# Nanobody swaps against a Pectobacterium CN hydrolase domain

A helical arginine sits at the centre of this site, ringed by the starting nanobody's aromatic and acidic side chains. The target is a CN hydrolase domain-containing protein from Pectobacterium, possibly just one domain of it. Every structure and outcome here is computed, with no lab measurement behind it.

Target sequence: MIIFQPEKETLFYSKRLLHPDEMPFFKQGMQQTTVSVEGKLIVPAICYESLQPIHALEAANLGADLYVTSVAKSSNGVVRAYAHYPEIAREYDMFILMANAVGHADNFICAGQSAIWDREGKLLIQADATHEALLILDTETDKVTIIEKDLLFQS

Starting nanobody: EVQLQESGGGLVQAGGSLRLSCAASGRTSSVDSMGWFRQAPGKEREFVAEIIFGGGTTYYADSVKGRFTISRDNAKNTVYLQMNSLKPEDTAVYYCAAFRYGEVDIEYWGQGTQVTVSS

Modelled complex:
């Protein structure tokens, strides 16, 4: 994961918790990258590790305000995530932002539905299953906005 | 490579209880979690409950919290769904599912068992 911030050096985050099937082909990251924005702490998670309770617990122990996941989930995976992430948000008092892919991946279709949950586990905003979108959370006001790809290119 | 067999469905009056079972066979050592989904006629399949094998964490749909309990018998590779205080809206085909986590999750599904709750 590559992290960009205005007027700041680019950060790199390597996945820390690998599935056993990944270990022959990939090297584990050694350090959790965090991002601070206006006094809010953001902790990223990549795929498999976002499903591991220990990763979310470590984010909470660092004082995370926002837990941001980058995933590739089918429709059934999304339904499961929609049950899991609200509980994690409530348990650790964090916003959770899920960025899920759309379109064909390997032998399945990613079901989109990227979403944001607040600290009480309430679903604030949800993208559809098929269109690319930008989900925006204002960390000062907690307001959310969605911009879909087709609307992004309208003048 | 993983086969799932549900049992325990049937007809029950509202307020009653049922216990569903799901026996897993085949290459079960690679399974990271098991759970239950349900599908009522004319509706999309919906999540009911899941148990994560590492640590035993459980998750539930809001509509079943406090009424349903998922549990696991590791010695028998079997997962149970105890359904209490059943309502007519719980009427559905209940599917057992197993998941192997990865960059792409692998899903295994049972054939389903009918649960009918009469008013």
């Amino acid at each position: 994961m590559i992290i960009f911030q205005p007027e700041k050096e680019t950060l790199f985050y390597s996945k820390r918790l690998l599935h056993p099937d990944e270990m022959p082909f990939f090297k584990q990251g050694m350090q959790q990258t965090t991002v601070s924005v206006e006094g809010k702490l953001i902790v990223p998670a990549i795929c498999y590790e976002s499903l591991q309770p220990i990763h979310a617990l470590e984010a909470a122990n660092l004082g995370a305000d926002l837990y941001v996941t980058s995933v590739a989930k089918s429709s059934n995976g999304v339904v499961r995530a929609y049950a899991h992430y609200p509980e994690i948000a409530r348990e650790y008092d964090m916003f959770i932002l899920m960025a899920n892919a759309v379109g064909h991946a390997d032998n399945f279709i990613c079901a989109g539905q990227s979403a944001i949950w607040d600290r009480e586990g309430k679903l604030l905003i949800q993208a559809d299953a098929t269109h690319e979108a930008l989900l925006i959370l204002d960390t000062e006001t907690d307001k959310v906005t969605i911009i879909e790809k087709d609307l992004l290119f309208q003048s | 490579e993983v086969q799932l067999q549900e049992s325990g469905g049937g007809l029950v009056q509202a307020g009653g209880s049922l216990r569903l079972s799901c026996a897993a066979s085949g290459r079960t050592s690679s399974v990271d979690s098991m759970g239950w989904f349900r599908q009522a006629p004319g509706k999309e399949r919906e999540f009911v409950a899941e148990i994560i094998f590492g640590g035993g964490t459980t998750y539930y749909a809001d509509s079943v919290k406090g009424r349903f309990t998922i549990s696991r018998d590791n010695a028998k590779n079997t997962v149970y769904l105890q359904m209490n205080s059943l309502k007519p809206e719980d009427t559905a085909v209940y599917y057992c599912a197993a998941f192997r986590y990865g960059e792409v999750d692998i899903e295994y599904w049972g054939q389903g068992t009918q649960v009918t709750v009469s008013s």

Numbering is sequential along each chain and follows no antibody scheme. Residues belong to the binder unless marked as the target's. Each trial modifies the baseline, the best design so far, and is compared with it.

## T57V/Y101L/V104M

T57 in CDR2 grazes target P53. In CDR3, Y101 packs against target Y48, L51 and R80 and hydrogen-bonds to R80, while V104 rests on target F108.

With these swaps, the binder is expected to bind more tightly, and all three enter the baseline. V57 packs against target P53, and M104 extends to target A105 and D106. L101 gives up target R80 but keeps Y48, L51 and a backbone hydrogen bond to H19. Better nonpolar packing may explain the gain, though no swap is isolated.

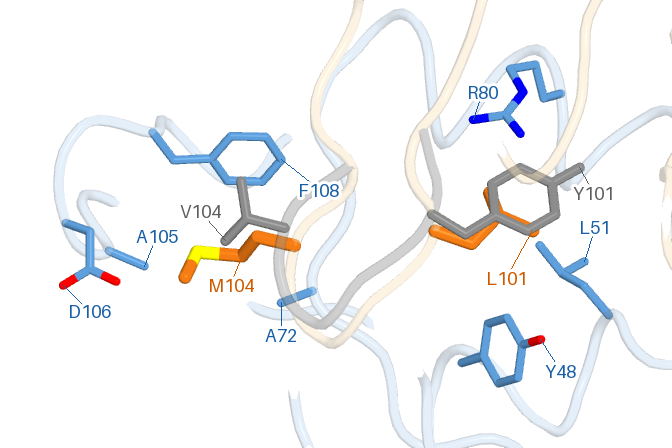
Y101L and V104M near target Y48, L51, R80 and F108, with old side chains gray, new ones orange and target residues blue. Throughout, dashed lines are the polar contacts of just the one model drawn; the discussion ignores those that don't recur across predictions.

## S33W/Y59V/M104L

S33 in CDR1 hydrogen-bonds to target R80, Y59 in CDR2 lies against target H84 and E87, and M104 covers target A105, D106 and F108.

The model estimates that these swaps greatly diminish binding, so the baseline stands. No reliable pose emerges. Tryptophan may crowd the arginine, or valine may leave the helix uncovered.

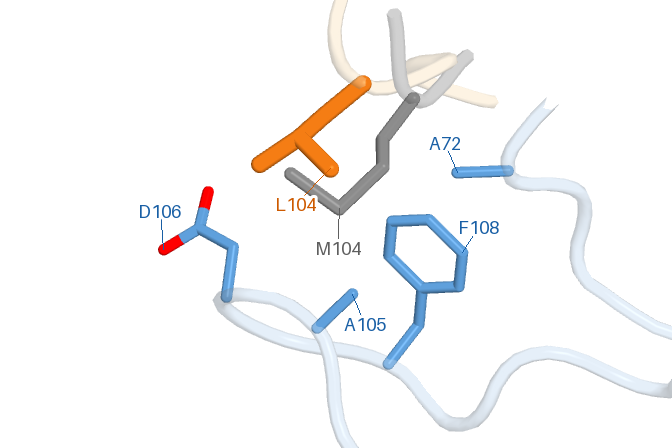
M104L beside target A105, D106 and F108.

## G102T/D105E

In CDR3, G102 only brushes target C47 and Y48, and D105 forms a salt bridge with target R80.

This variant gains predicted affinity and becomes the baseline. T102 packs against target D21, and E105 bridges to both target K73 and R80. These additions may outweigh two costs: E103 now lies near the like-charged target E22, and R100 leaves target H19.

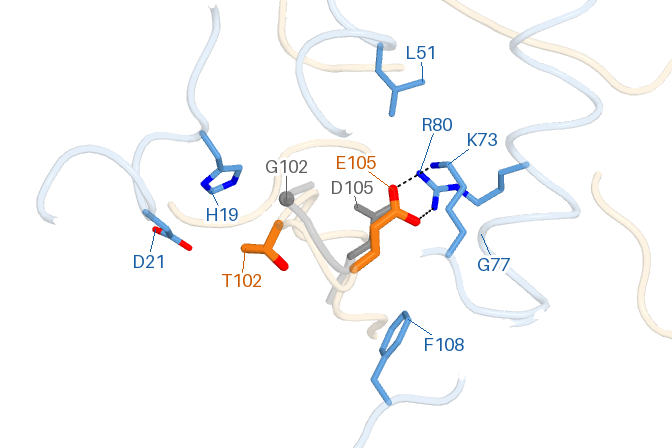
D105E and G102T among target D21, K73 and R80.

## F99M/L101I/T102N

F99 in CDR3 packs against target R80, L101 against target Y48 and L51, and T102 against target D21.

The prediction flags a possible large affinity loss, and the swaps are dropped. M99 still meets target R80, but I101 loses Y48 and N102 moves to H19 and E22. E105 adds packing on target K73, while E103 leaves C47. A poorer fit around target C47 and Y48 could be responsible.

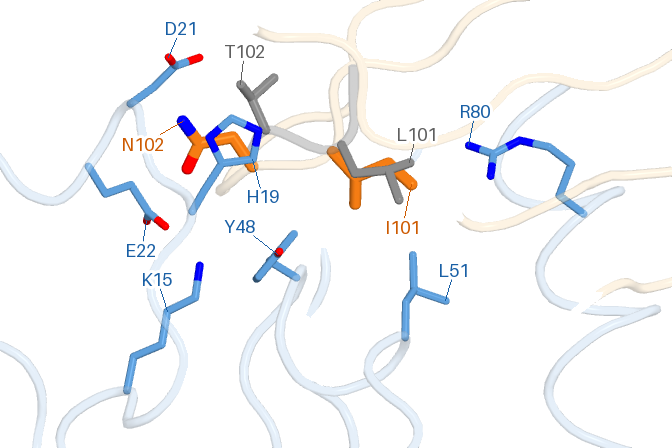
L101I and T102N near target H19, E22, Y48 and L51.

## L101K/T102I

L101 sits on the hydrophobic target pair Y48 and L51, with T102 against target D21.

Relative to the baseline, this variant probably binds far worse in the model and is not kept. I102 retains target D21. K101 packs against target C47 and Y48 but brings its positive charge close to K73, which loses its salt bridge with E105. Repulsion between the lysines is a plausible cause.

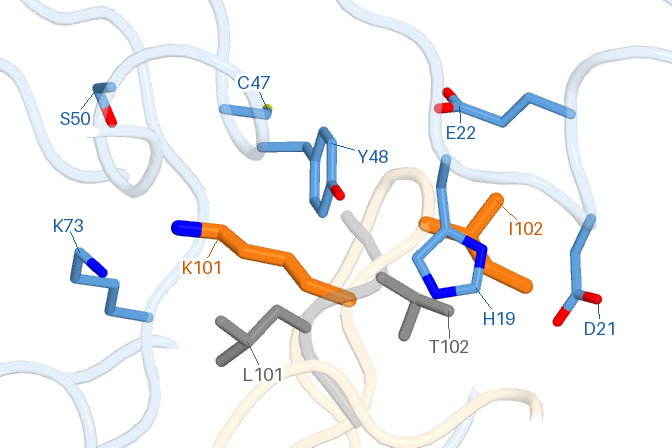
L101K and T102I near target D21, C47, Y48 and K73.

## R100L/M104R

R100 in CDR3 forms a salt bridge with target D21, and M104 packs against target A105 and F108.

With this pair, the binder is expected to bind less tightly, leaving the baseline unchanged. L100 finds no lasting partner, and R104 keeps target F108 while trading A105 for D106. The loss may reflect the missing polar partner for target D21, or a charge placed against an aromatic ring.

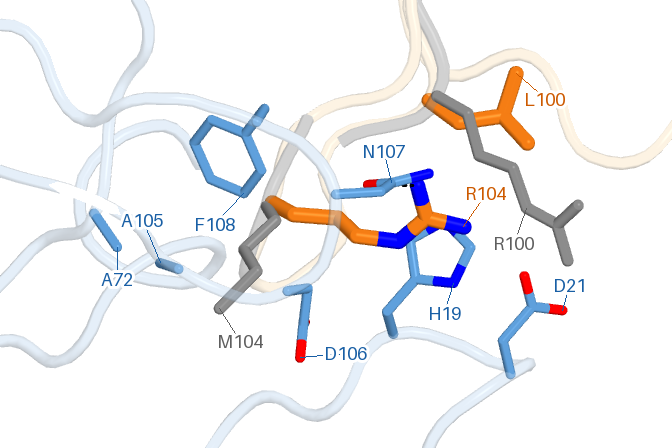
M104R and R100L near target D21, D106 and F108.

## Y59F/E107G

Y59 packs against target H84 and E87. E107 in CDR3 hydrogen-bonds to target S74 and N76 and also packs against N76.

The model estimates sharply weaker binding, and neither swap is kept. F59 retains both contacts, whereas G107 makes no stable ones. The lost hydrogen bonds are the likelier cause, although the tyrosine hydroxyl may matter too.

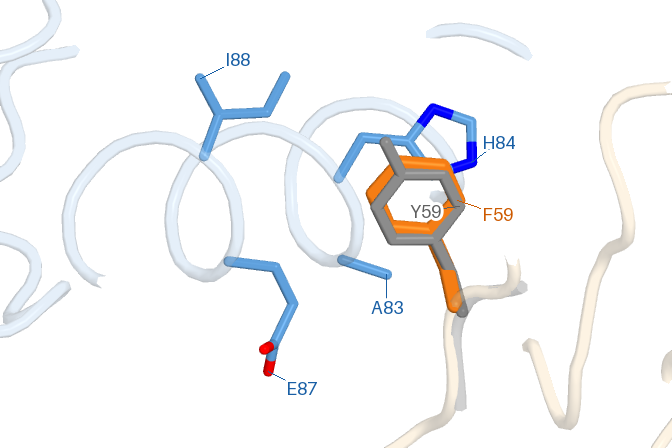
Y59F beside target A83, H84 and E87.

## D32E/F99L/E103L

D32 in CDR1 hydrogen-bonds to target H19, and F99 lies against target R80. E103 packs against target C47, close to the like charge of E22.

This variant loses much of its predicted affinity and is set aside. The model cannot place it with confidence. Any relief of charge repulsion seems outweighed, perhaps by removing the aromatic ring from target R80.

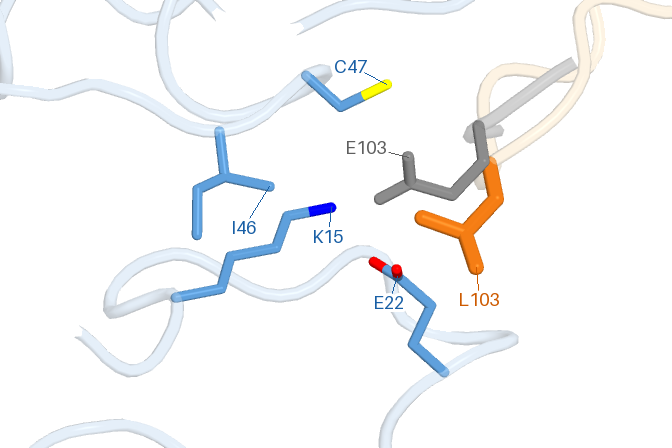
E103L near target K15, E22 and C47.

## F99P/T102V

F99 contacts target R80, and T102 contacts target D21.

The prediction flags a possible steep drop in affinity, so the baseline stays. There is no dependable pose to inspect. Valine is close to threonine in shape, so suspicion falls more on proline, which removes the aromatic face and constrains the CDR3 backbone.

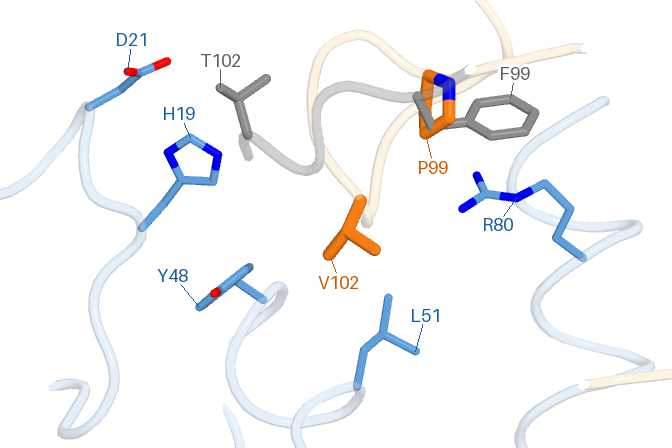
T102V and F99P near target D21 and R80, with the variant laid onto the earlier design's pose.

## R100N/M104F

R100 pairs with the charge of target D21, and M104 rests on target A105 and F108.

This pair is predicted to bind about the same as the baseline, which is retained. N100 hydrogen-bonds to target D21, and F104 adds target A72 to the existing contacts. Either both swaps are tolerated, or wider packing offsets the lost salt bridge.

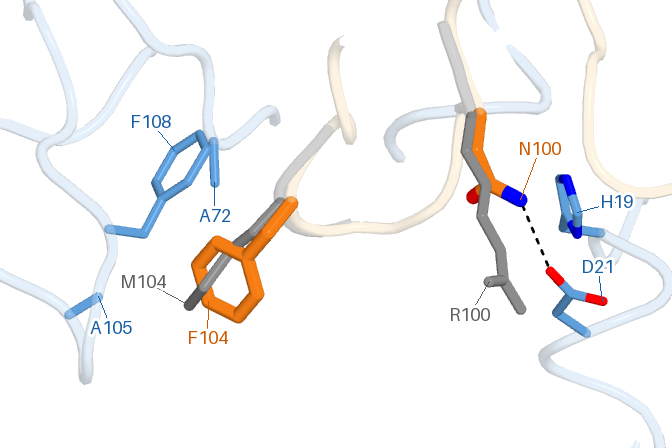
M104F and R100N near target D21, A72, A105 and F108.

## S33D/Y59T/R100K

S33 lightly touches target R80, Y59 covers target H84 and E87, and R100 bridges to target D21.

With these swaps, the binder is expected to bind far less tightly, and none is adopted. D33 forms a salt bridge with target R80, and K100 keeps the one with D21. T59 contacts target A83 and H84 but loses E87, while E103 leaves C47. Several contacts appear elsewhere, so the contacts explain the loss poorly. Shrinking Y59 or crowding acids around the arginine may contribute.

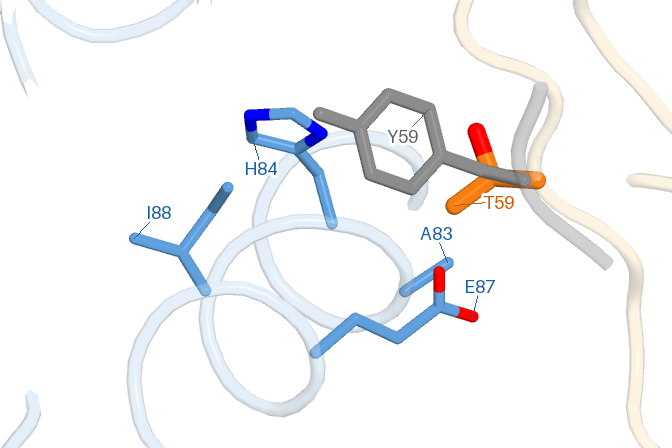
Y59T beside target A83, H84 and E87.

## D32N/V57I/L101Y

D32 hydrogen-bonds to target H19, V57 packs against target P53, and L101 sits on target Y48 and L51.

The model estimates much weaker binding, and the baseline holds. N32 keeps its hydrogen bond and adds packing on target H19 and Y48. I57 keeps target P53, Y101 regains R80, and S30 gains a backbone hydrogen bond to H19. Only the contact between E103 and target C47 disappears, which hardly explains so large a loss.

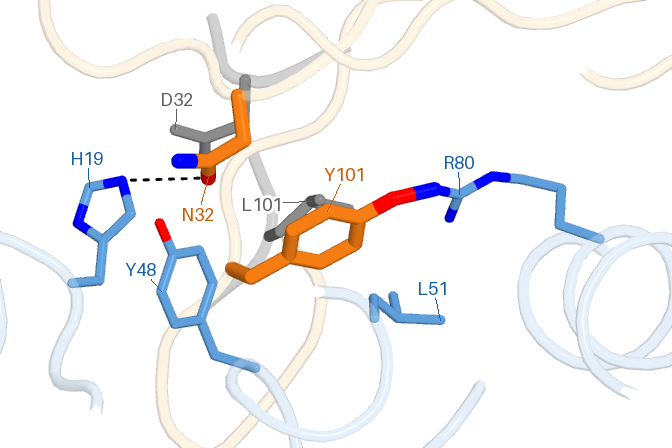
L101Y and D32N among target H19, Y48, L51 and R80.

## I52F/G54N/I106T

In CDR2, I52 just reaches target L51 and H84, and G54 grazes target P53. I106 in CDR3 has no consistent target contact.

This variant gains predicted affinity, and all three swaps join the baseline. F52 packs against target L51 and H84, and N54 hydrogen-bonds to target Q52, although V57 loses P53. T106 makes no lasting contact either. The larger CDR2 side chains probably help by filling underused space.

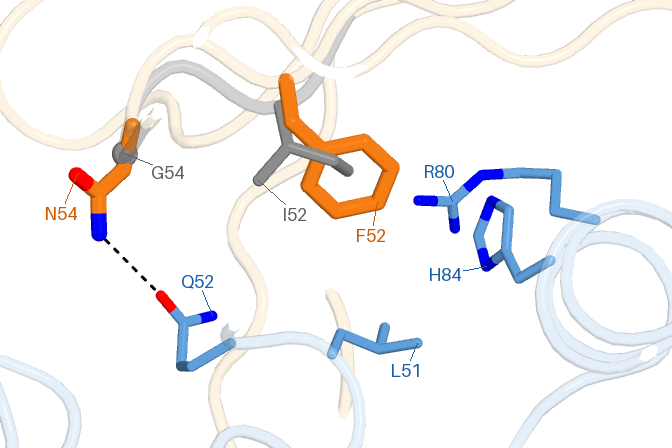
I52F and G54N beside target L51, Q52 and H84.

## N54L/F99L/E107P

N54 hydrogen-bonds to target Q52, F99 packs against target R80, and E107 hydrogen-bonds to target S74 and N76.

The prediction flags a possible major affinity loss, and the swaps are discarded. No trustworthy pose results. Leucine and proline side chains cannot supply those hydrogen bonds, and the ring at 99 goes too, so several causes are plausible.

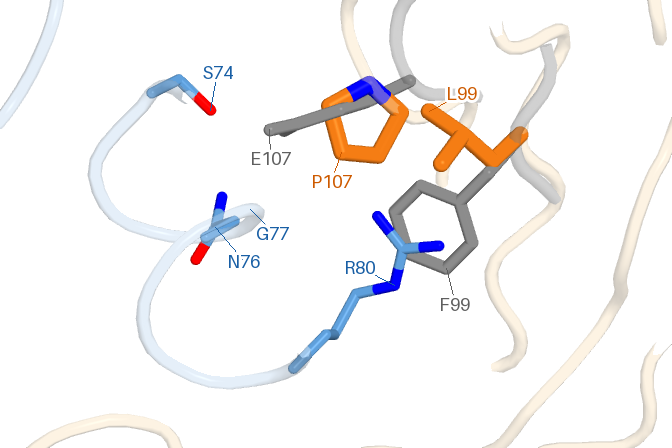
E107P and F99L near target S74, N76 and R80, with the variant laid onto the earlier design's pose.

## R100Y/T102S/E105Y

R100 bridges to target D21, T102 now packs against target H19, and E105 bridges to target K73 and R80.

The variant is predicted to bind far worse than the baseline and goes no further. S102 keeps target H19, but Y100 only skims it and Y105 has no stable partner. The binder shifts, taking framework residues F37 and F47 off target R80. Losing the salt bridges probably unseats it.

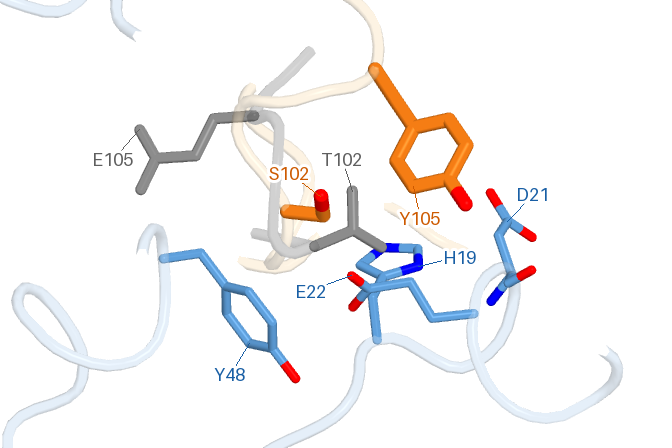
E105Y and T102S with target H19, D21, E22 and Y48, with the old binder laid onto the new pose.

## F52M/M104V/E105D

F52 packs against target L51 and H84, M104 against target A105 and F108, and E105 pairs with target K73 and R80.

With these swaps, the binder is expected to bind less tightly, so the baseline remains. M52 loses target H84 and V104 loses A105, while R100 picks up H19. D105 keeps both salt bridges, showing that they do not require glutamate in the model. Reduced packing is the likelier cause.

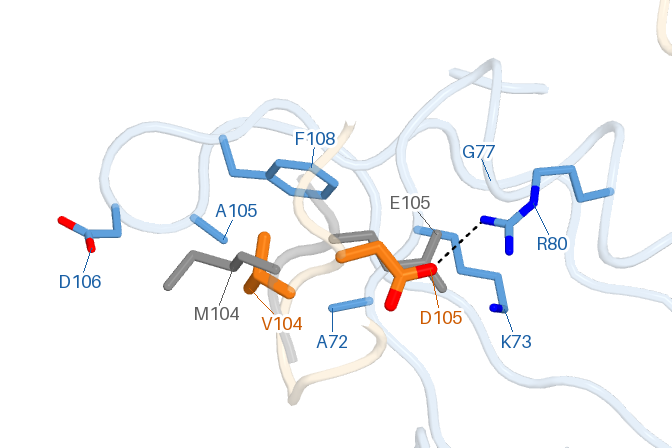
E105D and M104V near target K73, R80, A105 and F108.

## D32V/F99D/E107Y

D32 hydrogen-bonds to target H19, F99 lies against target R80, and E107 engages target S74 and N76.

The model estimates severely diminished binding, and the swaps are not kept. It finds no convincing pose. An acid at 99 apparently cannot make up for removing the ring and changing both hydrogen-bonding residues.

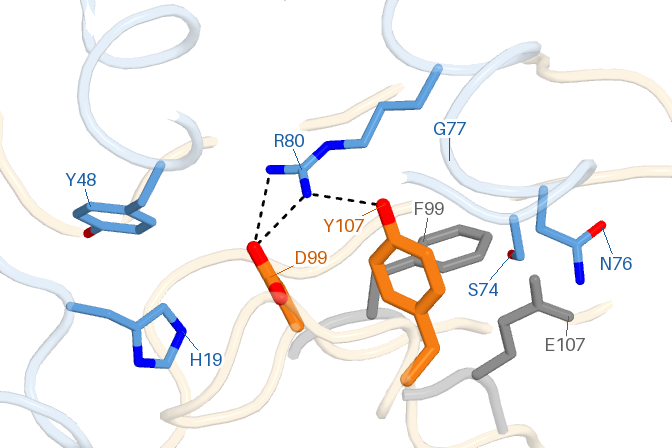
E107Y and F99D near target S74, N76 and R80.

## What this target wants from a binder

The best design carries I52F/G54N/T57V/Y101L/G102T/V104M/D105E/I106T. It is predicted to bind far better than the start, with a confidently modelled interface.

Best design: EVQLQESGGGLVQAGGSLRLSCAASGRTSSVDSMGWFRQAPGKEREFVAEIFFNGGVTYYADSVKGRFTISRDNAKNTVYLQMNSLKPEDTAVYYCAAFRLTEMETEYWGQGTQVTVSS

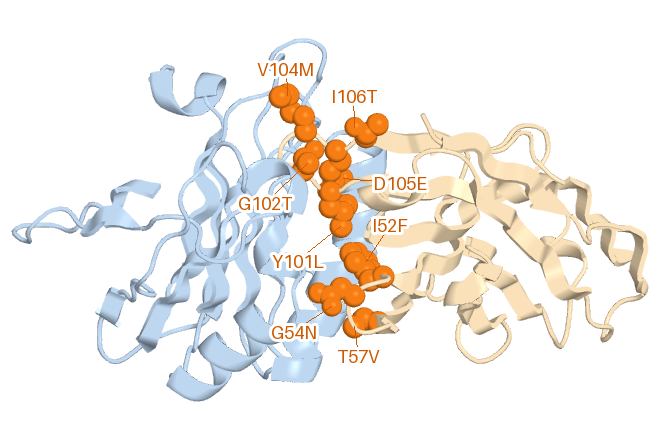
The whole final complex, with the target pale blue, the binder pale orange and side chains that differ from the start shown as orange spheres.

The predictions favor enclosing target R80 with aromatics (F37, F47 and F99) and acids (E50 and E105), the latter also reaching target K73. Nearby, they favor F52 against target L51 and H84, Y59 along target A83, H84 and E87, and a large nonpolar residue at 104, methionine or perhaps phenylalanine, over target A105 and F108.

Polar partners complete the modelled interface: D32 for target H19, N54 for Q52, K65 for E87, and E107 for S74 and N76. Arginine at 100 suits target D21, and asparagine may also serve.

The predictions disfavor replacing F99, Y59 or E107, putting lysine at 101 near target K73, and exchanging salt bridges for tyrosines. Extra contacts alone do not ensure a predicted gain. Because every trial combines swaps, each single-position preference remains an inference.